A nanobody against a fungal lipocalin-like protein

The surface this nanobody covered was a stretch of β-strands and their neighboring loops on a lipocalin-like domain-containing protein from Leotiomyceta. It mixed tyrosines, prolines and aliphatic side chains with charges of both signs. The structures were models, and every effect on binding was a computed estimate that no experiment has checked.

Target sequence: MERPKSLRSQLTGSWSLESYYAYLPKDPSDIYHPMGPNATGIIMYEIERNGSPMYTSDGYMSAQLCNPEPSSTAAQPYIAYTGAFWLDEAGDEKGPLLHHQMRDSNLSALRGDVQRRLMKITDENDGSRYLTLAPEGPMVIGPDGLERVLVVRWKRLEDNSDGLRSHPSKDVGGKL

Starting nanobody: EVQLVESGGGLVQAGGSLRLSCVASGITISDSIMAWYRQPPGNERDWVATINFGLTFYADSVKGRFTVSRDNAKNTLYLQMNSLEPEDTATYYCWDQFRKIWGQGTLVTVSS

Computed backbone of the complex, before any changes:
Amino acid sequence: MERPKSLRSQLTGSWSLESYYAYLPKDPSDIYHPMGPNATGIIMYEIERNGSPMYTSDGYMSAQLCNPEPSSTAAQPYIAYTGAFWLDEAGDEKGPLLHHQMRDSNLSALRGDVQRRLMKITDENDGSRYLTLAPEGPMVIGPDGLERVLVVRWKRLEDNSDGLRSHPSKDVGGKL
Amino acid sequence: EVQLVESGGGLVQAGGSLRLSCVASGITISDSIMAWYRQPPGNERDWVATINFGLTFYADSVKGRFTVSRDNAKNTLYLQMNSLEPEDTATYYCWDQFRKIWGQGTLVTVSS
Repeated sequence: MERPKSLRSQLTGSWSLESYYAYLPKDPSDIYHPMGPNATGIIMYEIERNGSPMYTSDGYMSAQLCNPEPSSTAAQPYIAYTGAFWLDEAGDEKGPLLHHQMRDSNLSALRGDVQRRLMKITDENDGSRYLTLAPEGPMVIGPDGLERVLVVRWKRLEDNSDGLRSHPSKDVGGKL
Repeated sequence: EVQLVESGGGLVQAGGSLRLSCVASGITISDSIMAWYRQPPGNERDWVATINFGLTFYADSVKGRFTVSRDNAKNTLYLQMNSLEPEDTATYYCWDQFRKIWGQGTLVTVSS
């Protein structure tokens, strides 16, 4: 029988964007989509491999999010950021906390910040795995100026290592 | 099948307390935004409380008196109602935002 993996171990790897929305706490059926209802994206987490224990960071992450319908004037068309990450699995009374160092981003307002996210990983009956992230509280977001809680849900991507073992990269410069 | 079933309503004197339960079956509530609403007799349904992760939000009329919580092991949402007032008389509903489903409601009557 296989042991359950740690939360940190489950986080490692790649996730595709499932949904990106902000709900109104006083009417949670009222949903705003900052990047439109069909946003796409990938986030990747990679753990550092050196042998030293007691690091303040677990590794590096990279995220890209895209609104495929860029005609929306209220939505951000593209968000990209990279940096270190670390996970406080104990968290506080609200649960585990995931930290994203926003070292580089296409959005200048994000650079230099540490983004703190409540996080959970859930399994669905069909074998799908999801990573759900939310800030620690409401923020003003959307055209109505009301405070909302952002929710970003990511779906686990399959391991692609076996699919990339063979490369057609041999230089064939006009030969058959 | 997917269901939300409320219970714990009844008749209580003003100043009293009740604890409502909403038991979910066929779904897991821990991955969703859950809320309580209430519908006073002859009136529209009003929002009462919301819970997501460890974040909780309350209508001004119930803040400090009502507490929303959930027990993920029992797949149950709770509403603890203290210092009840006659204006709290209503049918109380739980709601799952992710799945867009309602319970059938439980009646709370607060006598003066």

Residues are numbered sequentially along each chain, with no antibody scheme. At the start, the binder's CDR1 lay by target K120 and T122, its CDR2 stretched from target Y23 to L118, and its CDR3 reached target P28 and R153. Each mutant was made from, and compared with, the best design so far, which I will call the working design.

1. Given T50R, the model expected greatly diminished binding. The binder's T50, in CDR2, had hydrogen-bonded to the backbone of target P25 and rested against P28. With arginine, the model could not place the binder reliably, so there were no new contacts to read. A long, charged side chain probably suited this close approach to the loop poorly, and we kept threonine.

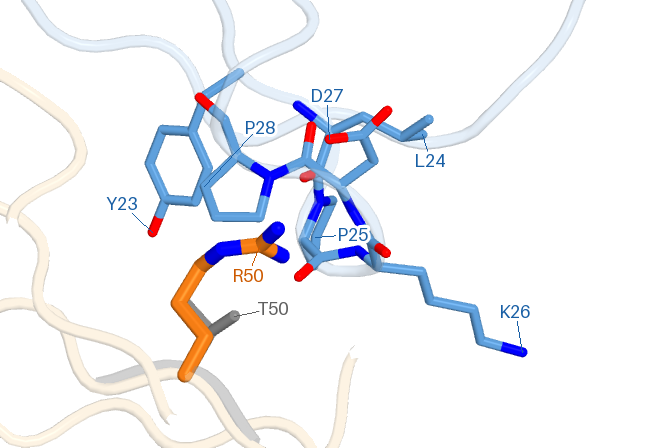
T50R, laid onto the earlier design's pose beside target Y23, P25 and P28, with the old side chain gray, the new one orange and target residues blue. These views use one predicted model apiece and draw its polar contacts as dashes; the text goes by what most predictions agree on, which may be fewer bonds.

2. The L55I variant lost a great deal of predicted affinity. Leucine, also in CDR2, had nestled among target K94, L118 and E136, whereas the isoleucine mutant had no dependable pose. Isoleucine is just as greasy but branches nearer the backbone, so shape may have mattered here. Leucine stayed.

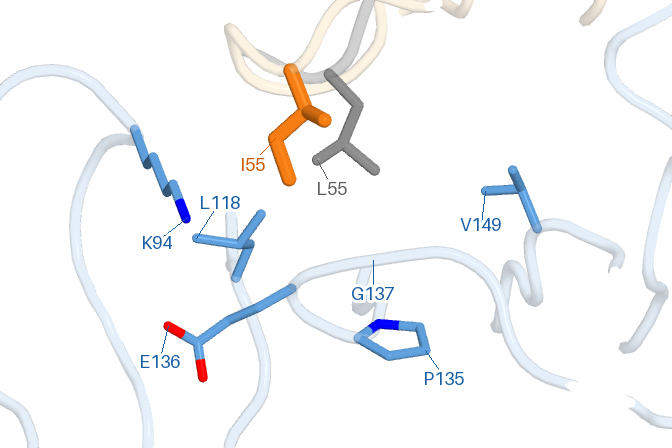
L55I with target K94, L118 and E136.

3. Consider W95S, which tended to leave predicted binding alone. The CDR3 tryptophan had lain against target P28 and S29, and serine made no lasting contact. Elsewhere, binder D31 gained a hydrogen bond to target T122, L55 reached target V149, and S30 traded its backbone hydrogen bond to target K120 for packing. The big ring seemed dispensable, but without a gain we left it in place.

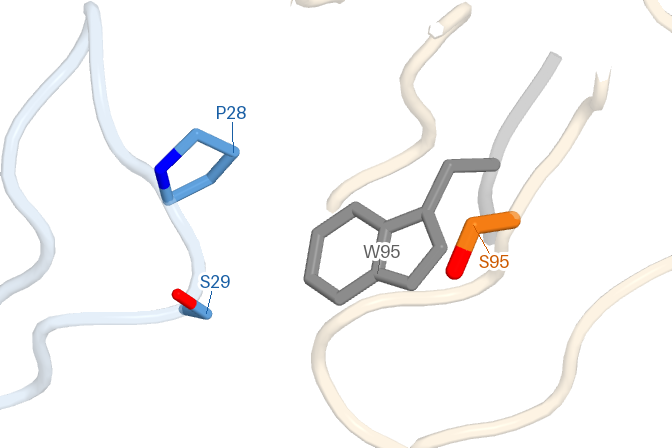
W95S with target P28 and S29.

4. When G54D was applied, the modeled interaction weakened sharply. This CDR2 glycine had only grazed target K94, and the aspartate mutant found no convincing placement. Repulsion from nearby target E93 is one possible reason, though the contacts did not settle it. We retained glycine.

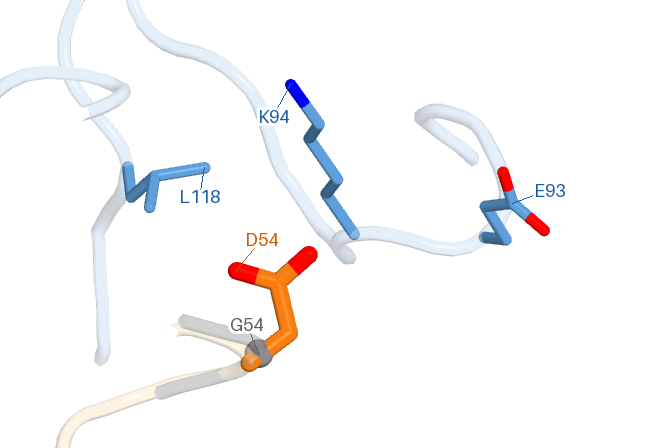
G54D with target E93, K94 and L118.

5. Given T50V, the model expected much poorer binding, and it offered no trustworthy pose. Valine has nearly the shape of threonine but lacks the hydroxyl that could bond to the backbone of target P25. Together with the arginine result, this suggested that the site favored a small polar side chain. T50 remained.

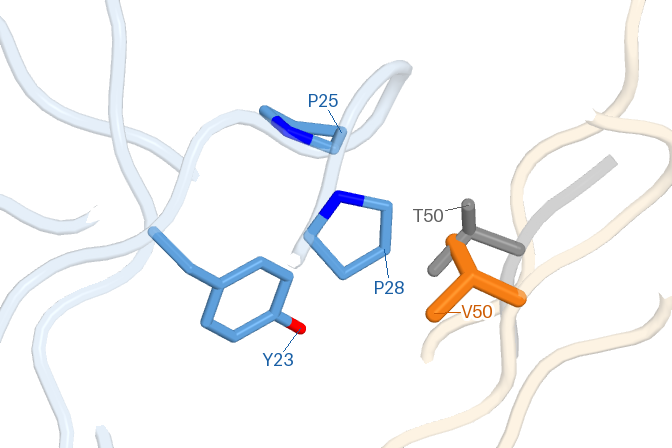
T50V with target Y23, P25 and P28.

6. The F98D variant gained predicted affinity. The CDR3 phenylalanine had leaned on target R153, while aspartate merely brushed target Y21. Binder Q97 now packed on target S29 and bonded to its backbone, and I33 reached target P28. Binder W95 lost its packing, and R70 no longer sat close to the like-charged target K120. An acid near R153 may have helped, although this model showed no salt bridge between them. F98D entered the working design.

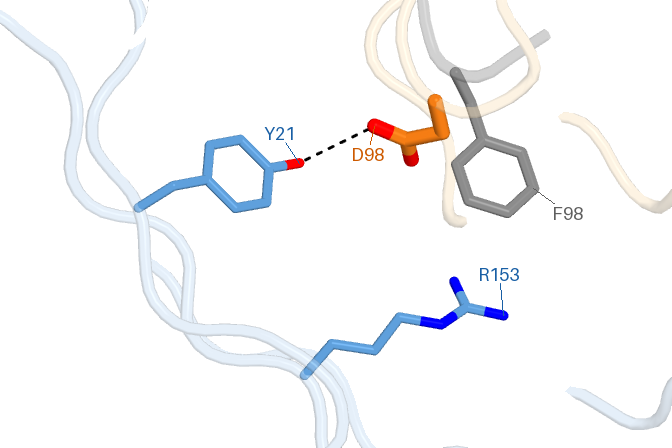
F98D with target Y21 and R153.

7. Consider D31N, which worsened predicted binding severely. In the working design, this CDR1 aspartate hydrogen-bonded to target T122 and formed a salt bridge with R153, despite sitting near the acidic E124. Asparagine kept the shape and removed the charge, and the pose became uncertain. I would infer that this version of the binder depended on the salt bridge. We carried on with aspartate.

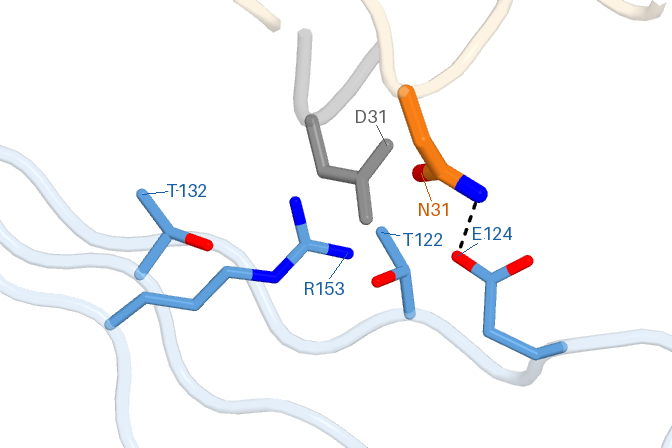
D31N with target T122, E124 and R153.

8. When N52F was applied, predicted binding fell steeply. The CDR2 asparagine had both touched and hydrogen-bonded to target Y23. Phenylalanine is larger and has no polar group to offer a tyrosine hydroxyl, which may explain why no reliable complex emerged. The edit was dropped.

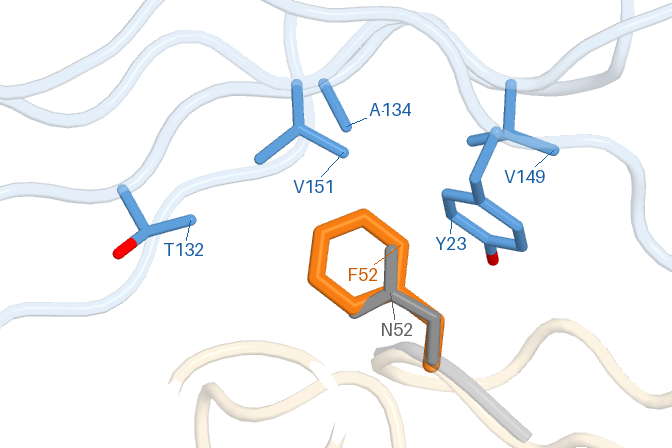
N52F with target Y23, V149 and V151.

9. Given N52H, the model expected improved binding. Histidine preserved the asparagine's hydrogen bond and packing with target Y23 and added contact with V151. Set beside phenylalanine, it suggested that a ring was welcome here if it was compact and polar. N52H joined F98D in the working design.

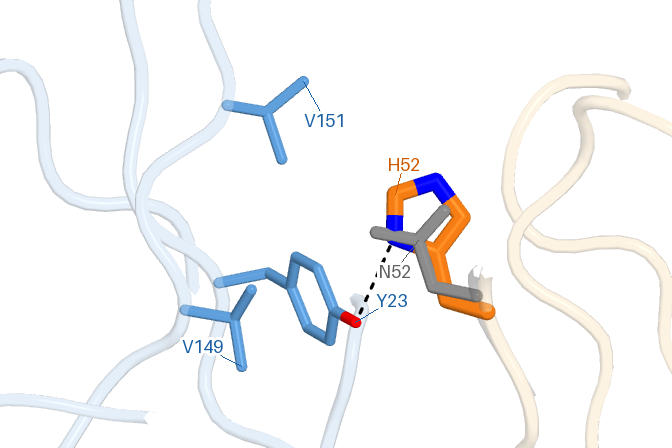
N52H with target Y23, V149 and V151.

10. The S30N variant kept about the same predicted affinity. The CDR1 serine had bonded to target K120 through the backbone. Asparagine retained that link and added a side-chain hydrogen bond and packing with the same lysine. Such bonds may do little more than replace bonds to water, so we stayed with serine.

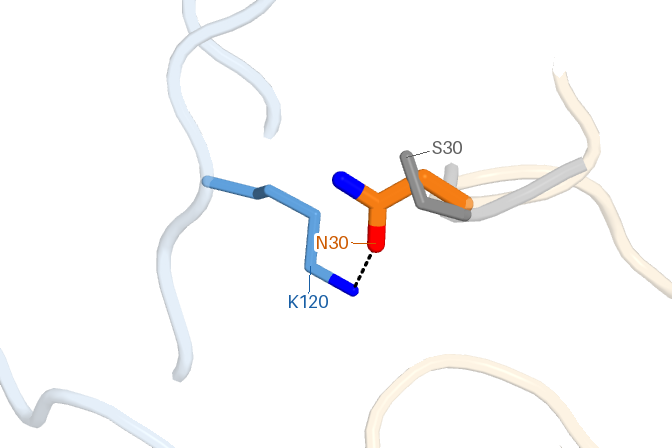
S30N with target K120.

11. Consider L55T, which tended to worsen predicted binding. Leucine by then packed against target L118, E136, G137 and V149, and threonine exchanged all that for a hydrogen bond to the backbone of E136. Binder W47 and T50 lost their bonds to the backbone of target P25, while Y37 gained one. Binder I33 moved from target P28 to V151, and D31 gained a backbone bond to target K120. Threonine branches early, as isoleucine does, so both results hinted that leucine's shape mattered. We kept it.

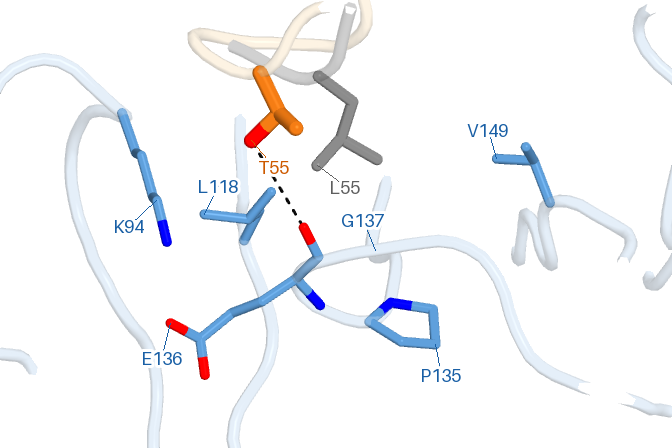
L55T with target L118, E136, G137 and V149.

12. When I33E was applied, the modeled interaction strengthened. This CDR1 isoleucine had packed against target Y21, Y23 and P28. Glutamate hydrogen-bonded to Y23 and lay against both it and V151. Binder H52 gave up its own bond to Y23 and settled on target V149, and framework Y37 took over from W47 and T50 in bonding to the backbone of target P25. Glutamate probably suited the spot because its stem can pack while its tip accepts a bond from tyrosine. I33E was carried forward.

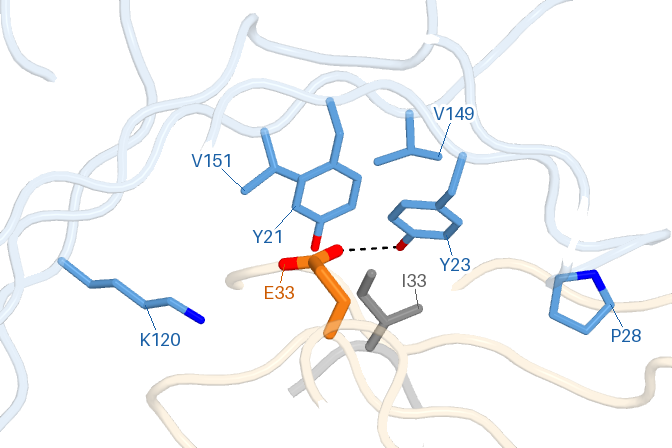
I33E with target Y21, Y23, P28 and V151.

13. Given D31N on this newer background, the model expected improved binding. Asparagine gave up the salt bridge to target R153 but kept the backbone bond to it and the hydrogen bond to T122. It also replaced the repulsion from target E124 with a hydrogen bond, and bonded to the backbone of D123. This same edit had been very costly in mutant 7, before N52H and I33E. Perhaps those edits made the salt bridge expendable, though we could not separate their roles. D31N entered the working design.

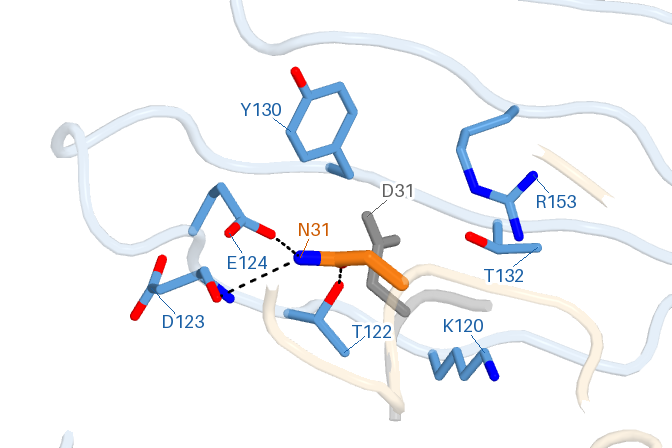
D31N with target T122, D123, E124 and R153.

14. The G54T variant held roughly steady in predicted affinity. Glycine now made a backbone-to-backbone hydrogen bond with target K94. Threonine bonded to the backbones of E93 and K94 and packed on K94, while binder L55 lost its contact there. A side chain could evidently fit, so aspartate's earlier trouble may have been its charge, although the background had also changed. Glycine stayed.

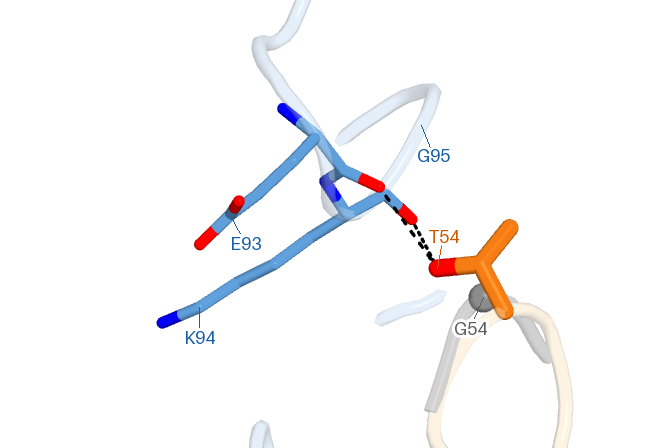
G54T with target E93 and K94.

15. Consider N31T, which left predicted binding about where it was. Threonine kept the asparagine's links to target T122 and R153, lost the bonds to D123 and E124, and packed on Y130 and R153. Binder L55 also picked up target L118. Packing seemed to offset the lost hydrogen bonds, and we retained asparagine.

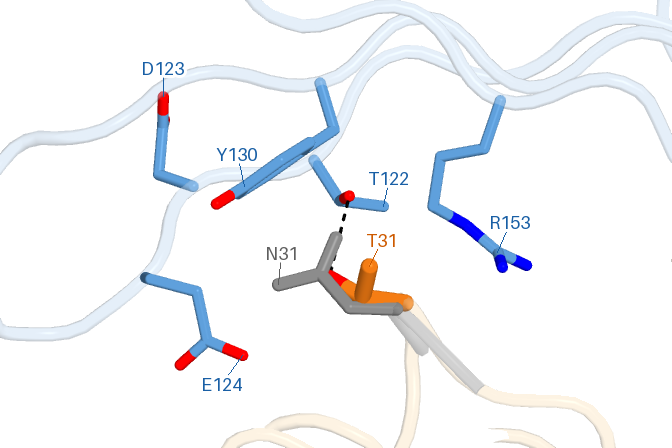
N31T with target T122, E124, Y130 and R153.

The best design overall was mutant 13, which carried D31N, I33E, N52H and F98D. Its predicted binding was far better than that of the starting nanobody, and its interface was modeled with confidence. In that model, binder D98 formed a salt bridge with target R153 and a hydrogen bond with Y21.

Final nanobody: EVQLVESGGGLVQAGGSLRLSCVASGITISNSEMAWYRQPPGNERDWVATIHFGLTFYADSVKGRFTVSRDNAKNTLYLQMNSLEPEDTATYYCWDQDRKIWGQGTLVTVSS

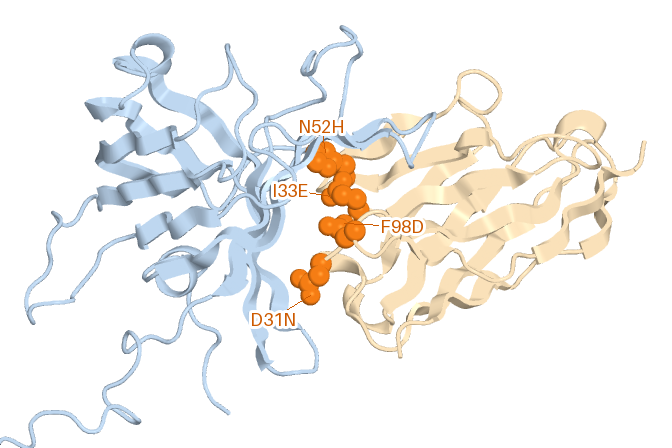
The whole final complex, with the target pale blue, the binder pale orange and the side chains that differ from the start as orange spheres.

So what did this target want from a binder? Around target Y23, V149 and V151, the predictions favored side chains that combine packing with polarity: glutamate at binder position 33 and histidine at 52. They favored aspartate at 98, near target R153. With those in place, they preferred a neutral polar residue at 31, either asparagine or threonine, beside target T122 and E124.

They also favored keeping the small hydroxyl-bearing T50 and the hydrophobic L55. Binder F53 lay across target L118, M119, K120, T132 and A134 in both the first and final models, though it was never varied. Positions 30 and 95 tolerated the edits tried, and 54 accepted glycine or threonine. The predictions argued against arginine or valine at 50, phenylalanine at 52, aspartate at 54, β-branched residues at 55, and removing the charge at 31 before the surrounding interface could support it.